Biochemist: How does a nanobody grip a helical surface where leucines and valines lie beside charged side chains? It has to cover the greasy parts without stranding a charge away from water.

Structural biologist: That is the problem on this phosphopantetheine-binding protein from Sphingobacterium sp. ML3W, possibly one domain of it. Every structure and outcome here is a model's prediction, not a laboratory measurement.

Biochemist: The target sequence is: MPDPDEGLLGTGTEYVGARNAVESLLVLIWEEVLGRSGIGIHDNFFDLGGNSLKAMELSLLVRKKIDAKIDLRKLFLHADIESLAAEIDHALWFGKADNVKTDDENKTYISV

The starting nanobody is: EVQLVESGGGLVQAGGSLRLSCVASGITGIQPLAAWYRQPPGNERDWVATIADELTGAADSVKGRFTVSRDNAKNTLYLQMNSLEPEDTATYYCWDFTRRIWGQGTLVTVSS

Co-folded model of the target and the binder:
């Protein structure tokens, strides 16, 4: 019997695809680091063949591509894309002021 | 001042195709890390596709039908939309991860 389609059956499915841009980026980075495809946001990094060396590679790529730091201790505790993406998304939202930002604040005009 | 301007939206029949463009005006072009989102009428903004350097990903609902790409020489991000369905009707926005800004949006209406 083939497995049900991923993401359509709620809690019973093993695969859930990316739901936002940060999760999508992490899927792409994990696929590159782990050398595999079909990674879902609930998959455990270490169950997929991750190790401490690959976790360091992941951290470097996330910093390079997103300008975000991953706390490796948190990766070992919550080793899935959903948790990591939520933490990164939170940091991006609250940490944007750390870059060279003098004129960039004017770019978010939607109305005040 | 940097702004993102989407274009290419319009009315199209189900099964048809459109190509959306997103042009960044100002200091620099579209960053290597960008995404498309869409907001169906009366609904929240949903992720559609992400591009990170040469890697791309798309939401499961549009995978195989929508393709994101970038032309660095023209400073333009594209979303090629094929096999359009009425459920694809939405305002489509581009998102620049580095500047954390949205464009103004371009409306796509898919009629049956």
């Amino acid at each position: 019997m083939p497995d049900p389609d991923e993401g359509l059956l709620g809690t019973g499915t093993e695969y859930v695809g990316a739901r936002n841009a940060v999760e999508s980026l992490l899927v792409l980075i994990w696929e590159e680091v782990l050398g595999r495809s079909g990674i879902g946001i609930h998959d455990n990094f270490f169950d997929l063949g991750g190790n401490s060396l690959k976790a360091m590679e992941l951290s470097l790529l996330v910093r390079k591509k997103i300008d975000a730091k991953i706390d490796l201790r948190k990766l070992f505790l919550h080793a899935d894309i959903e948790s990591l993406a939520a933490e990164i998304d939170h940091a991006l939202w609250f940490g944007k002021a750390d870059n060279v930002k003098t004129d960039d604040e004017n770019k978010t005009y939607i109305s005040v | 001042e940097v702004q993102l301007v989407e274009s290419g939206g319009g009315l199209v029949q189900a099964g048809g195709s459109l190509r959306l463009s997103c042009v960044a005006s100002g200091i620099t072009g579209i960053q290597p890390l960008a995404a498309w989102y869409r907001q169906p009428p009366g609904n929240e903004r949903d992720w559609v596709a992400t591009i990170a350097d040469e890697l791309t990903g798309a939401a499961d609902s549009v995978k195989g039908r929508f393709t994101v790409s970038r032309d660095n020489a023209k400073n333009t991000l594209y979303l090629q939309m094929n096999s359009l369905e009425p459920e694809d009707t939405a305002t489509y926005y581009c998102w620049d991860f580095t500047r954390r800004i949205w464009g103004q949006g371009t409306l796509v209406t898919v009629s049956s």

Numbering is sequential along each chain, not an antibody scheme. Where do they meet?

Structural biologist: The binder's framework Tyr37 hydrogen-bonds to the backbone of target Ala21, and its Trp47 lies across target Ala18 through Ala21 and Ser24. All three CDR loops add contacts. Each variant modifies the running best, initially this design, and is compared with it.

Biochemist: Take T50W, D53W and R100L. In CDR2, Thr50 grazes target Ala21 and Ser24, and Asp53 forms a salt bridge with target Lys65. In CDR3, Arg100 lies against target Leu92 and Lys96, hydrogen-bonding to the Leu92 backbone. Is the combination beneficial?

Structural biologist: No, it is predicted to be highly detrimental, and no reliable pose emerges. Losing polar partners while adding bulky rings could explain that, but the three changes cannot be separated.

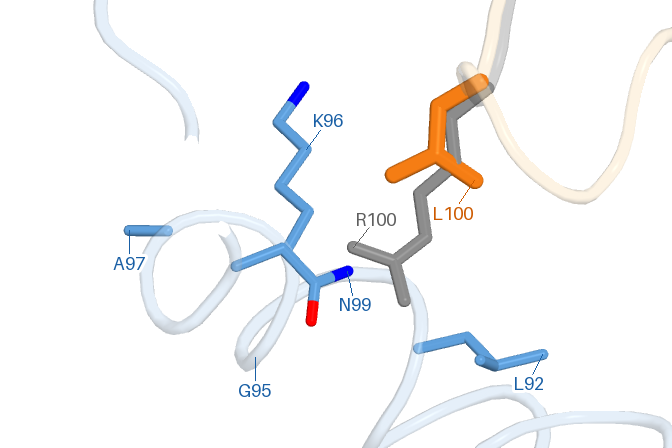
R100L overlaid on the earlier pose near target Leu92 and Lys96, with the old side chain gray, the new one orange and target residues blue. Throughout, dashed lines are the polar contacts of just the one model drawn; the text counts only contacts that most of the models share.

Biochemist: What happens to affinity with G57P and I101A? Gly57 in CDR2 brushes target Ser24 and Leu28, while Ile101 in CDR3 makes no lasting contact.

Structural biologist: Predicted affinity holds steady. Pro57 rests on both target residues and Ala101 stays out of contact. The pose shifts, and other contacts come and go, perhaps cancelling out. We keep the starting design.

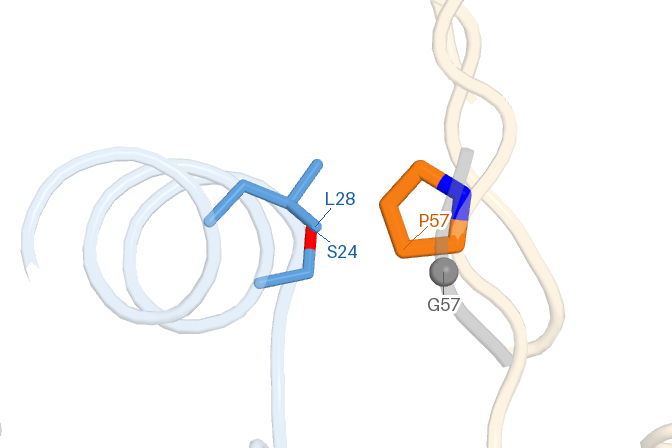
G57P beside target Ser24 and Leu28.

Biochemist: Leu55 in CDR2 sits against target Leu28. If I introduce L55F, does binding go down?

Structural biologist: Yes, it is predicted to drop, and the pose becomes uncertain. Both side chains are hydrophobic, so the rigid ring's shape may be the difficulty.

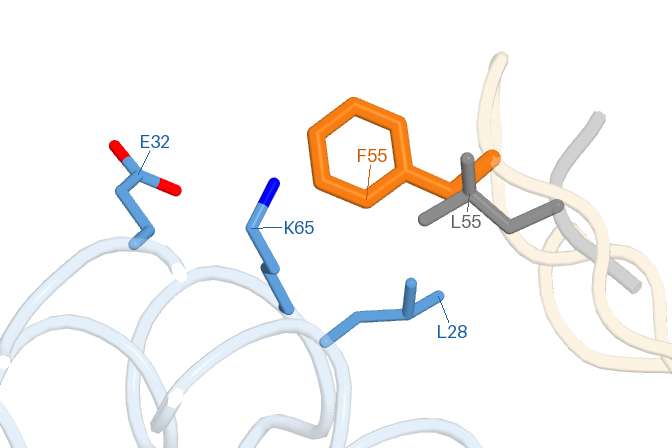
L55F near target Leu28, Glu32 and Lys65.

Biochemist: How would D53V with R100M alter engagement? Those positions hold the bridge to target Lys65 and the backbone bond to target Leu92.

Structural biologist: They weaken modelled engagement, leaving no dependable pose. Neither new side chain can make those polar interactions, though which loss matters is unresolved.

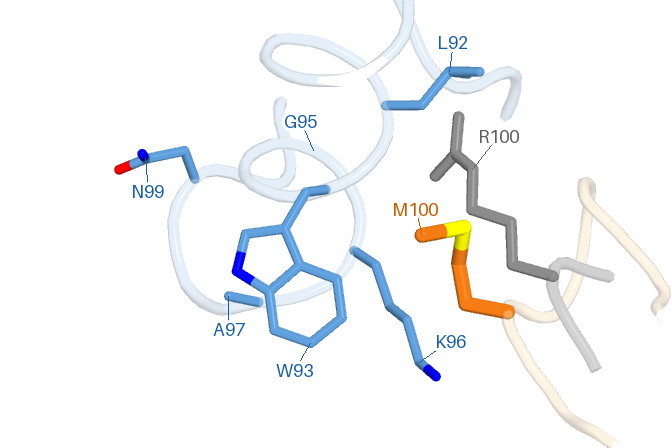
R100M near target Leu92, Trp93 and Lys96.

Biochemist: Characterise G57L alone, at the glycine that skims target Ser24 and Leu28.

Structural biologist: Favourable: predicted binding improves. The pose shifts, and Leu57 lies against target Ser24, Val27 and Leu28. It probably covers exposed helix surface that glycine, lacking a side chain, cannot. This becomes the running best.

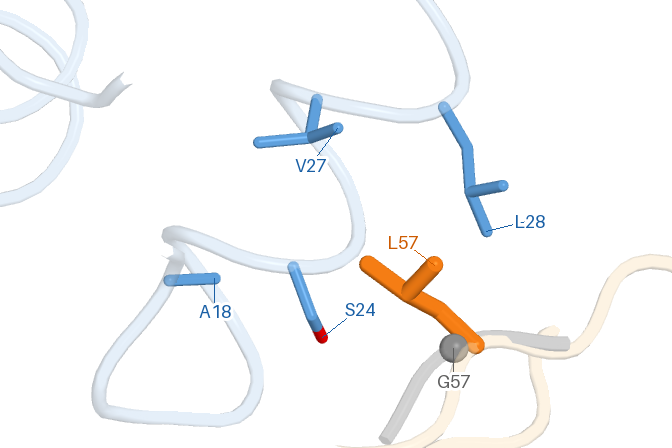
G57L with target Ser24, Val27 and Leu28.

Biochemist: In CDR1, Pro32 only brushes target Lys65, and Ala35 target Ala21. Are P32V and A35G worth it?

Structural biologist: Not for binding; little difference is expected. Neither new residue keeps a steady contact. The pose shifts, bringing binder Thr50 and Phe97 onto target Leu25 and binder Trp95 onto target Ala21, yet those extra contacts yield no advantage.

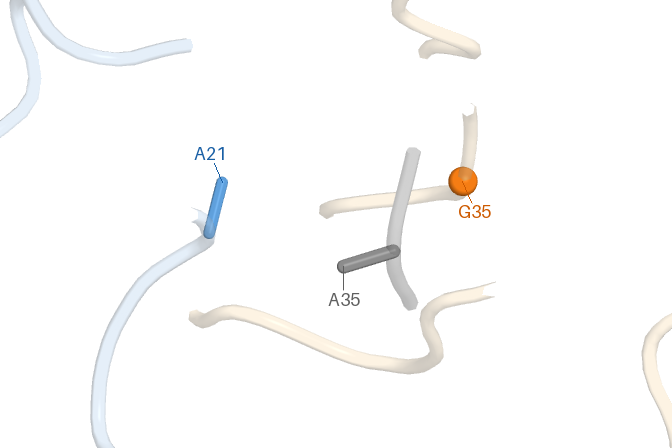
A35G near target Ala21.

Biochemist: Can L57R with F97W be regarded as beneficial? Leu57 covers target Ser24, Val27 and Leu28, and Phe97 in CDR3 now touches target Val22 and Leu92.

Structural biologist: No, the prediction is a large loss, without a trustworthy pose. A charge over the hydrophobic patch or an oversized ring at 97 could each be responsible.

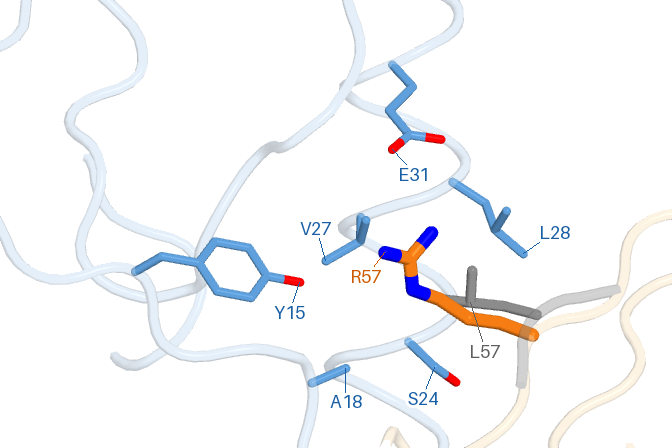
L57R near target Val27, Leu28 and Glu31.

Biochemist: What does L55V do to affinity, given that Leu55 leans on target Leu28?

Structural biologist: Computed affinity stays about level. Val55 still reaches target Leu28, so a smaller aliphatic group apparently suffices. The running best keeps leucine.

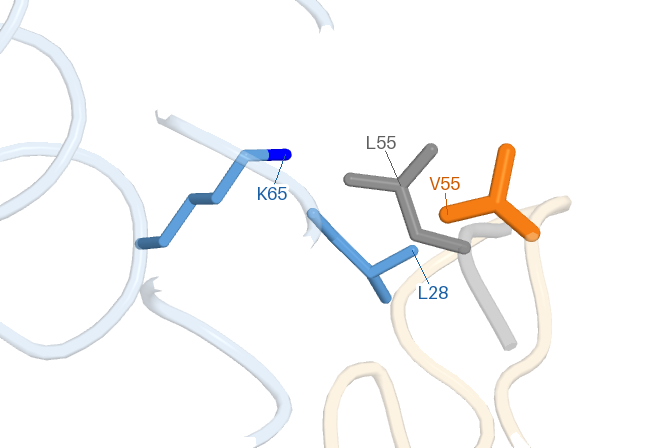
L55V near target Leu28 and Lys65.

Biochemist: In this pose, Thr50 hydrogen-bonds to target Ser24, Phe97 meets target Val22 and Leu92, and Arg100 just grazes target Trp93. Does binding go down with T50L, F97Y and R100K?

Structural biologist: Yes, it is predicted to drop sharply, with no settled pose. Leucine cannot make threonine's hydrogen bond, and tyrosine brings a hydroxyl to a greasy contact. Both are plausible costs, but neither is isolated.

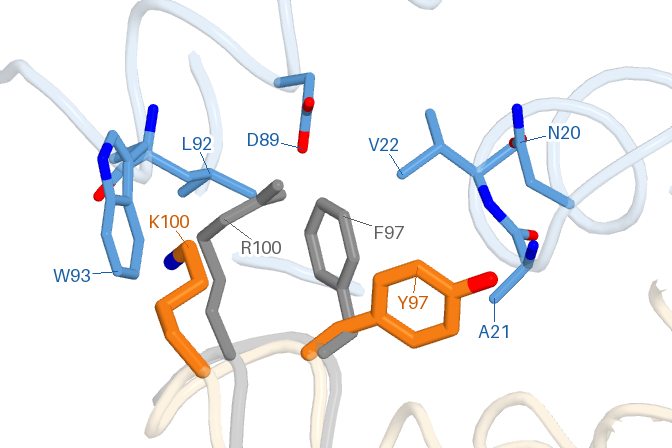
R100K and F97Y overlaid on the earlier pose near target Val22, Leu92 and Trp93.

Biochemist: And how would T50N with F97H affect engagement, at those same contacts with target Ser24, Val22 and Leu92?

Structural biologist: They greatly weaken predicted engagement, and the binder finds no convincing placement. Asparagine can hydrogen-bond, but with different geometry, and histidine is more polar than phenylalanine. Either mismatch might matter.

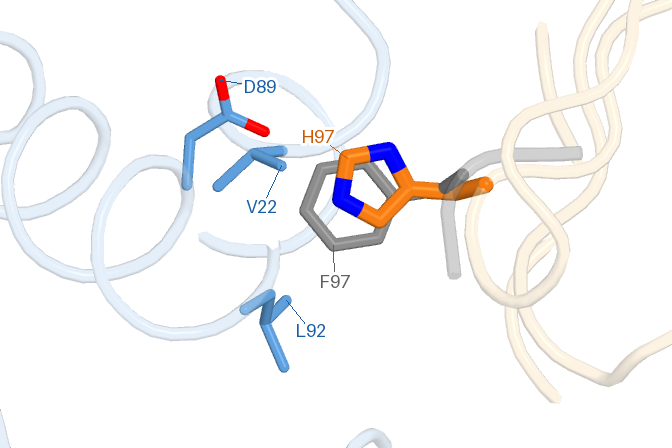
F97H near target Val22, Asp89 and Leu92.

Biochemist: Characterise L55R with R100Q. Leu55 rests on target Leu28, and Arg100 has only that glancing contact with target Trp93.

Structural biologist: Favourable: modelled binding improves. Arg55 keeps the Leu28 contact and forms a salt bridge with target Glu32, while Gln100 merely brushes target Leu92 and Lys96. Arginine's hydrocarbon stem and charged tip suit such a boundary, which is a likely explanation, although the changes come together. Both enter the running best.

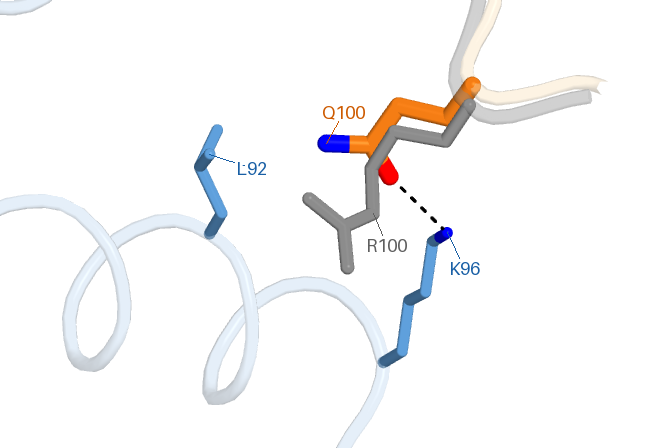
R100Q near target Leu92 and Lys96, with the old binder overlaid on the new pose.

Biochemist: Is L57Y with Q100I worth it? Leu57 spans target Ser24, Val27 and Leu28, and Gln100 skims target Leu92 and Lys96.

Structural biologist: Probably not; binding is predicted to fall. Tyr57 keeps those contacts and adds target Ala18, Ile100 meets target Lys96, and binder Arg55 gains a bridge to target Glu31. But binder Phe97 leaves target Val22 and Leu92, despite gaining a backbone bond to Lys96. That lost packing may outweigh the additions.

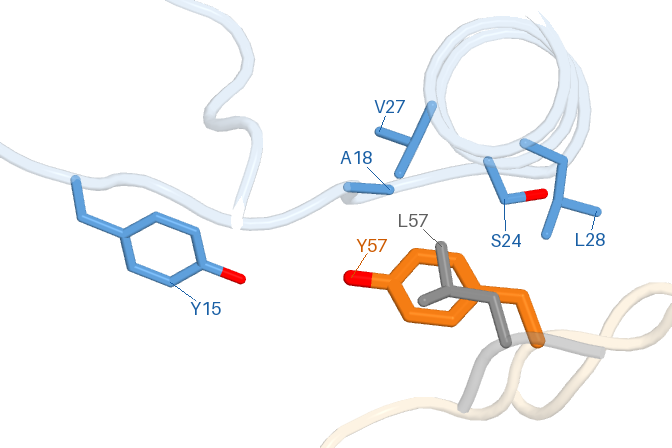
L57Y near target Ala18, Ser24, Val27 and Leu28.

Biochemist: Would T50V, L57V and F97P be beneficial? Thr50 bonds to target Ser24, Leu57 covers its helix patch, and Phe97 touches target Val22, Ile66 and Leu92.

Structural biologist: No, they are predicted to be severely detrimental, and no pose is credible. Together they remove a hydroxyl, shorten a side chain and replace an aromatic ring, so the blame cannot be assigned.

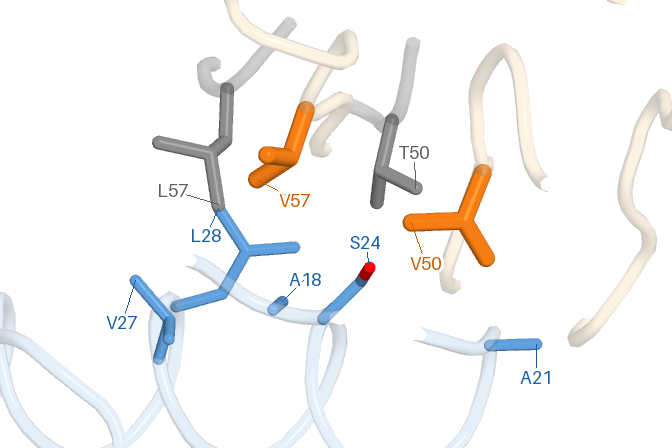
L57V and T50V near target Ala21, Ser24, Val27 and Leu28.

Biochemist: Thr98 in CDR3 has no stable contact with the target. What happens to affinity with T98K?

Structural biologist: Expected affinity holds steady. Lys98 finds no regular partner either, and binder Phe97 loses target Leu92 without evident cost. The running best stands.

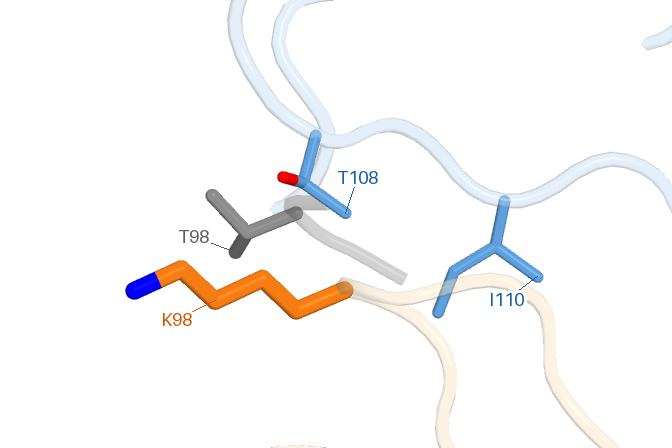
T98K near target Thr108 and Ile110.

Biochemist: If I pair L57Y with Q100W, replacing the leucine on target Ser24, Val27 and Leu28 and the glutamine beside target Leu92 and Lys96, does binding go down?

Structural biologist: Yes, steeply, in the prediction. Tyr57 hydrogen-bonds to the backbone of target Ala18 but misses Val27, and Trp100 lies on target Leu92. The pose shifts: binder Arg55 trades target Glu32 for Glu31, and binder Phe97 trades target Leu92 for Leu25. The added bulk may displace a better arrangement.

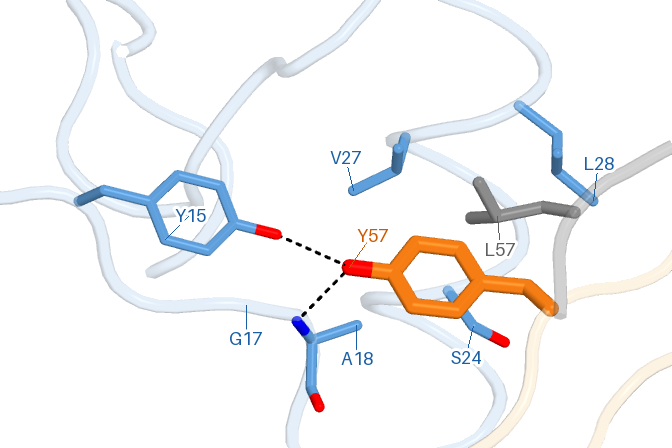
L57Y with target Ala18, Ser24, Val27 and Leu28.

Biochemist: How would L33F, A52L and T98K alter engagement? Leu33 in CDR1 contacts target Leu25 and Ile66, Ala52 in CDR2 hardly reaches target Leu25 and Leu28, and Thr98 has no steady partner.

Structural biologist: They strengthen predicted engagement, and all three join the running best. Phe33 adds target Ala21 to leucine's contacts, Leu52 settles against target Leu25, Leu28 and Lys65, and Lys98 grazes target Asp67. Binder Arg55 also bonds to the target's Leu28 backbone, and binder Phe97 reaches target Ile88. Since T98K alone is neutral, fuller packing at 33, 52 or both is the likelier cause.

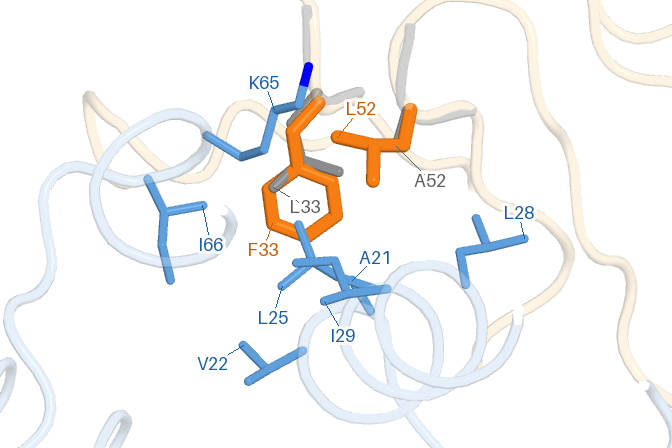
L33F and A52L among target Ala21, Leu25, Leu28, Lys65 and Ile66.

Biochemist: Characterise A58Y. Ala58 in CDR2 makes no persistent target contact.

Structural biologist: Neutral: computed binding is essentially unaltered. Tyr58 makes none either, presumably being too far away. Alanine stays.

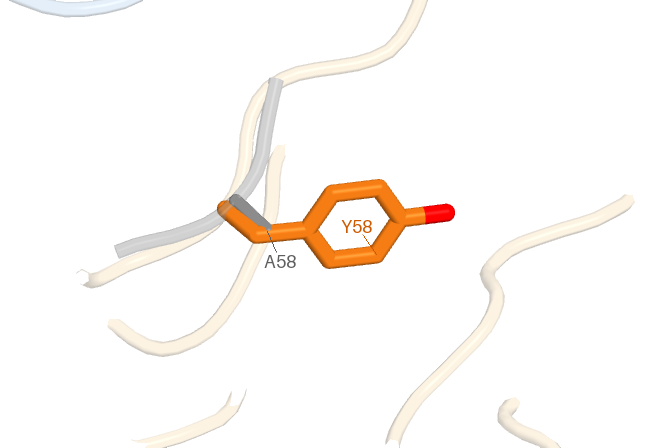
A58Y, with no target residue close enough to draw.

Biochemist: Gln31 in CDR1 also lacks a steady contact. Is Q31S worth it?

Structural biologist: Not for binding; no real difference is predicted, so glutamine stays. Ser31 remains off the target. Binder Phe97 loses target Val22 and Ile88, which suggests that its individual contacts can vary harmlessly.

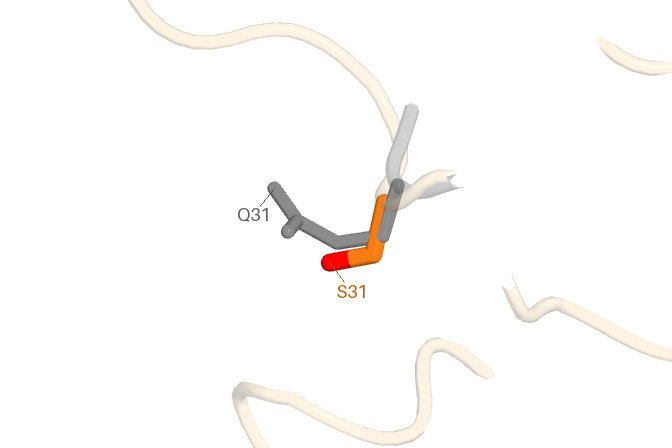
Q31S, with no target residue within drawing range.

Biochemist: Phe33 rests on target Ala21, Leu25 and Ile66. Can F33W be regarded as beneficial?

Structural biologist: No, it is predicted to be detrimental. Trp33 touches the same residues, and binder Phe97 loses target Ile88, but that loss is harmless with Q31S. The contacts don't explain this result; the larger ring may simply fit less well.

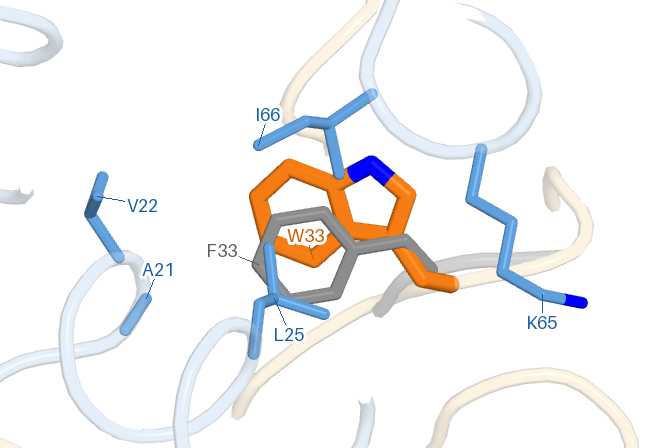
F33W among target Ala21, Leu25 and Ile66.

Biochemist: Which design is best overall?

Structural biologist: The one carrying L33F, A52L, L55R, G57L, T98K and R100Q. Its predicted binding is far better than the start's, and its interface is confidently modelled.

Its sequence is: EVQLVESGGGLVQAGGSLRLSCVASGITGIQPFAAWYRQPPGNERDWVATILDERTLAADSVKGRFTVSRDNAKNTLYLQMNSLEPEDTATYYCWDFKRQIWGQGTLVTVSS

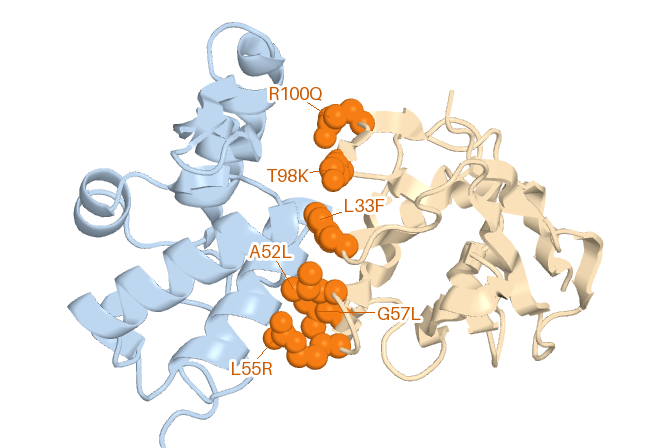
The whole final complex, with the target pale blue, the binder pale orange and side chains that differ from the start as orange spheres.

Biochemist: So what does this target want from a binder?

Structural biologist: The predictions favour well-fitted hydrophobic side chains over its helices: Phe33 on target Ala21, Leu25 and Ile66, Leu52 on target Leu25 and Leu28, Leu57 on target Ser24, Val27 and Leu28, and Phe97 among target Val22, Ile66, Ile88 and Leu92. Framework Tyr37 and Trp47, never varied, hold the region around target Ala21.

Around that core they favour matched polar partners: Thr50 for target Ser24, Asp53 for target Lys65 and Arg55 for target Glu32. Every variant replacing Thr50, Asp53, Leu57 or Phe97 fares worse, though always with other changes present, so keeping them is prudent rather than individually proven. The predictions discourage tryptophan at 33 and phenylalanine at 55, and offer nothing for the substitutions at 31 and 58, away from the target. Above all, they favour side chains that fit the surface, because extra bulk or extra contacts alone do not assure a predicted gain.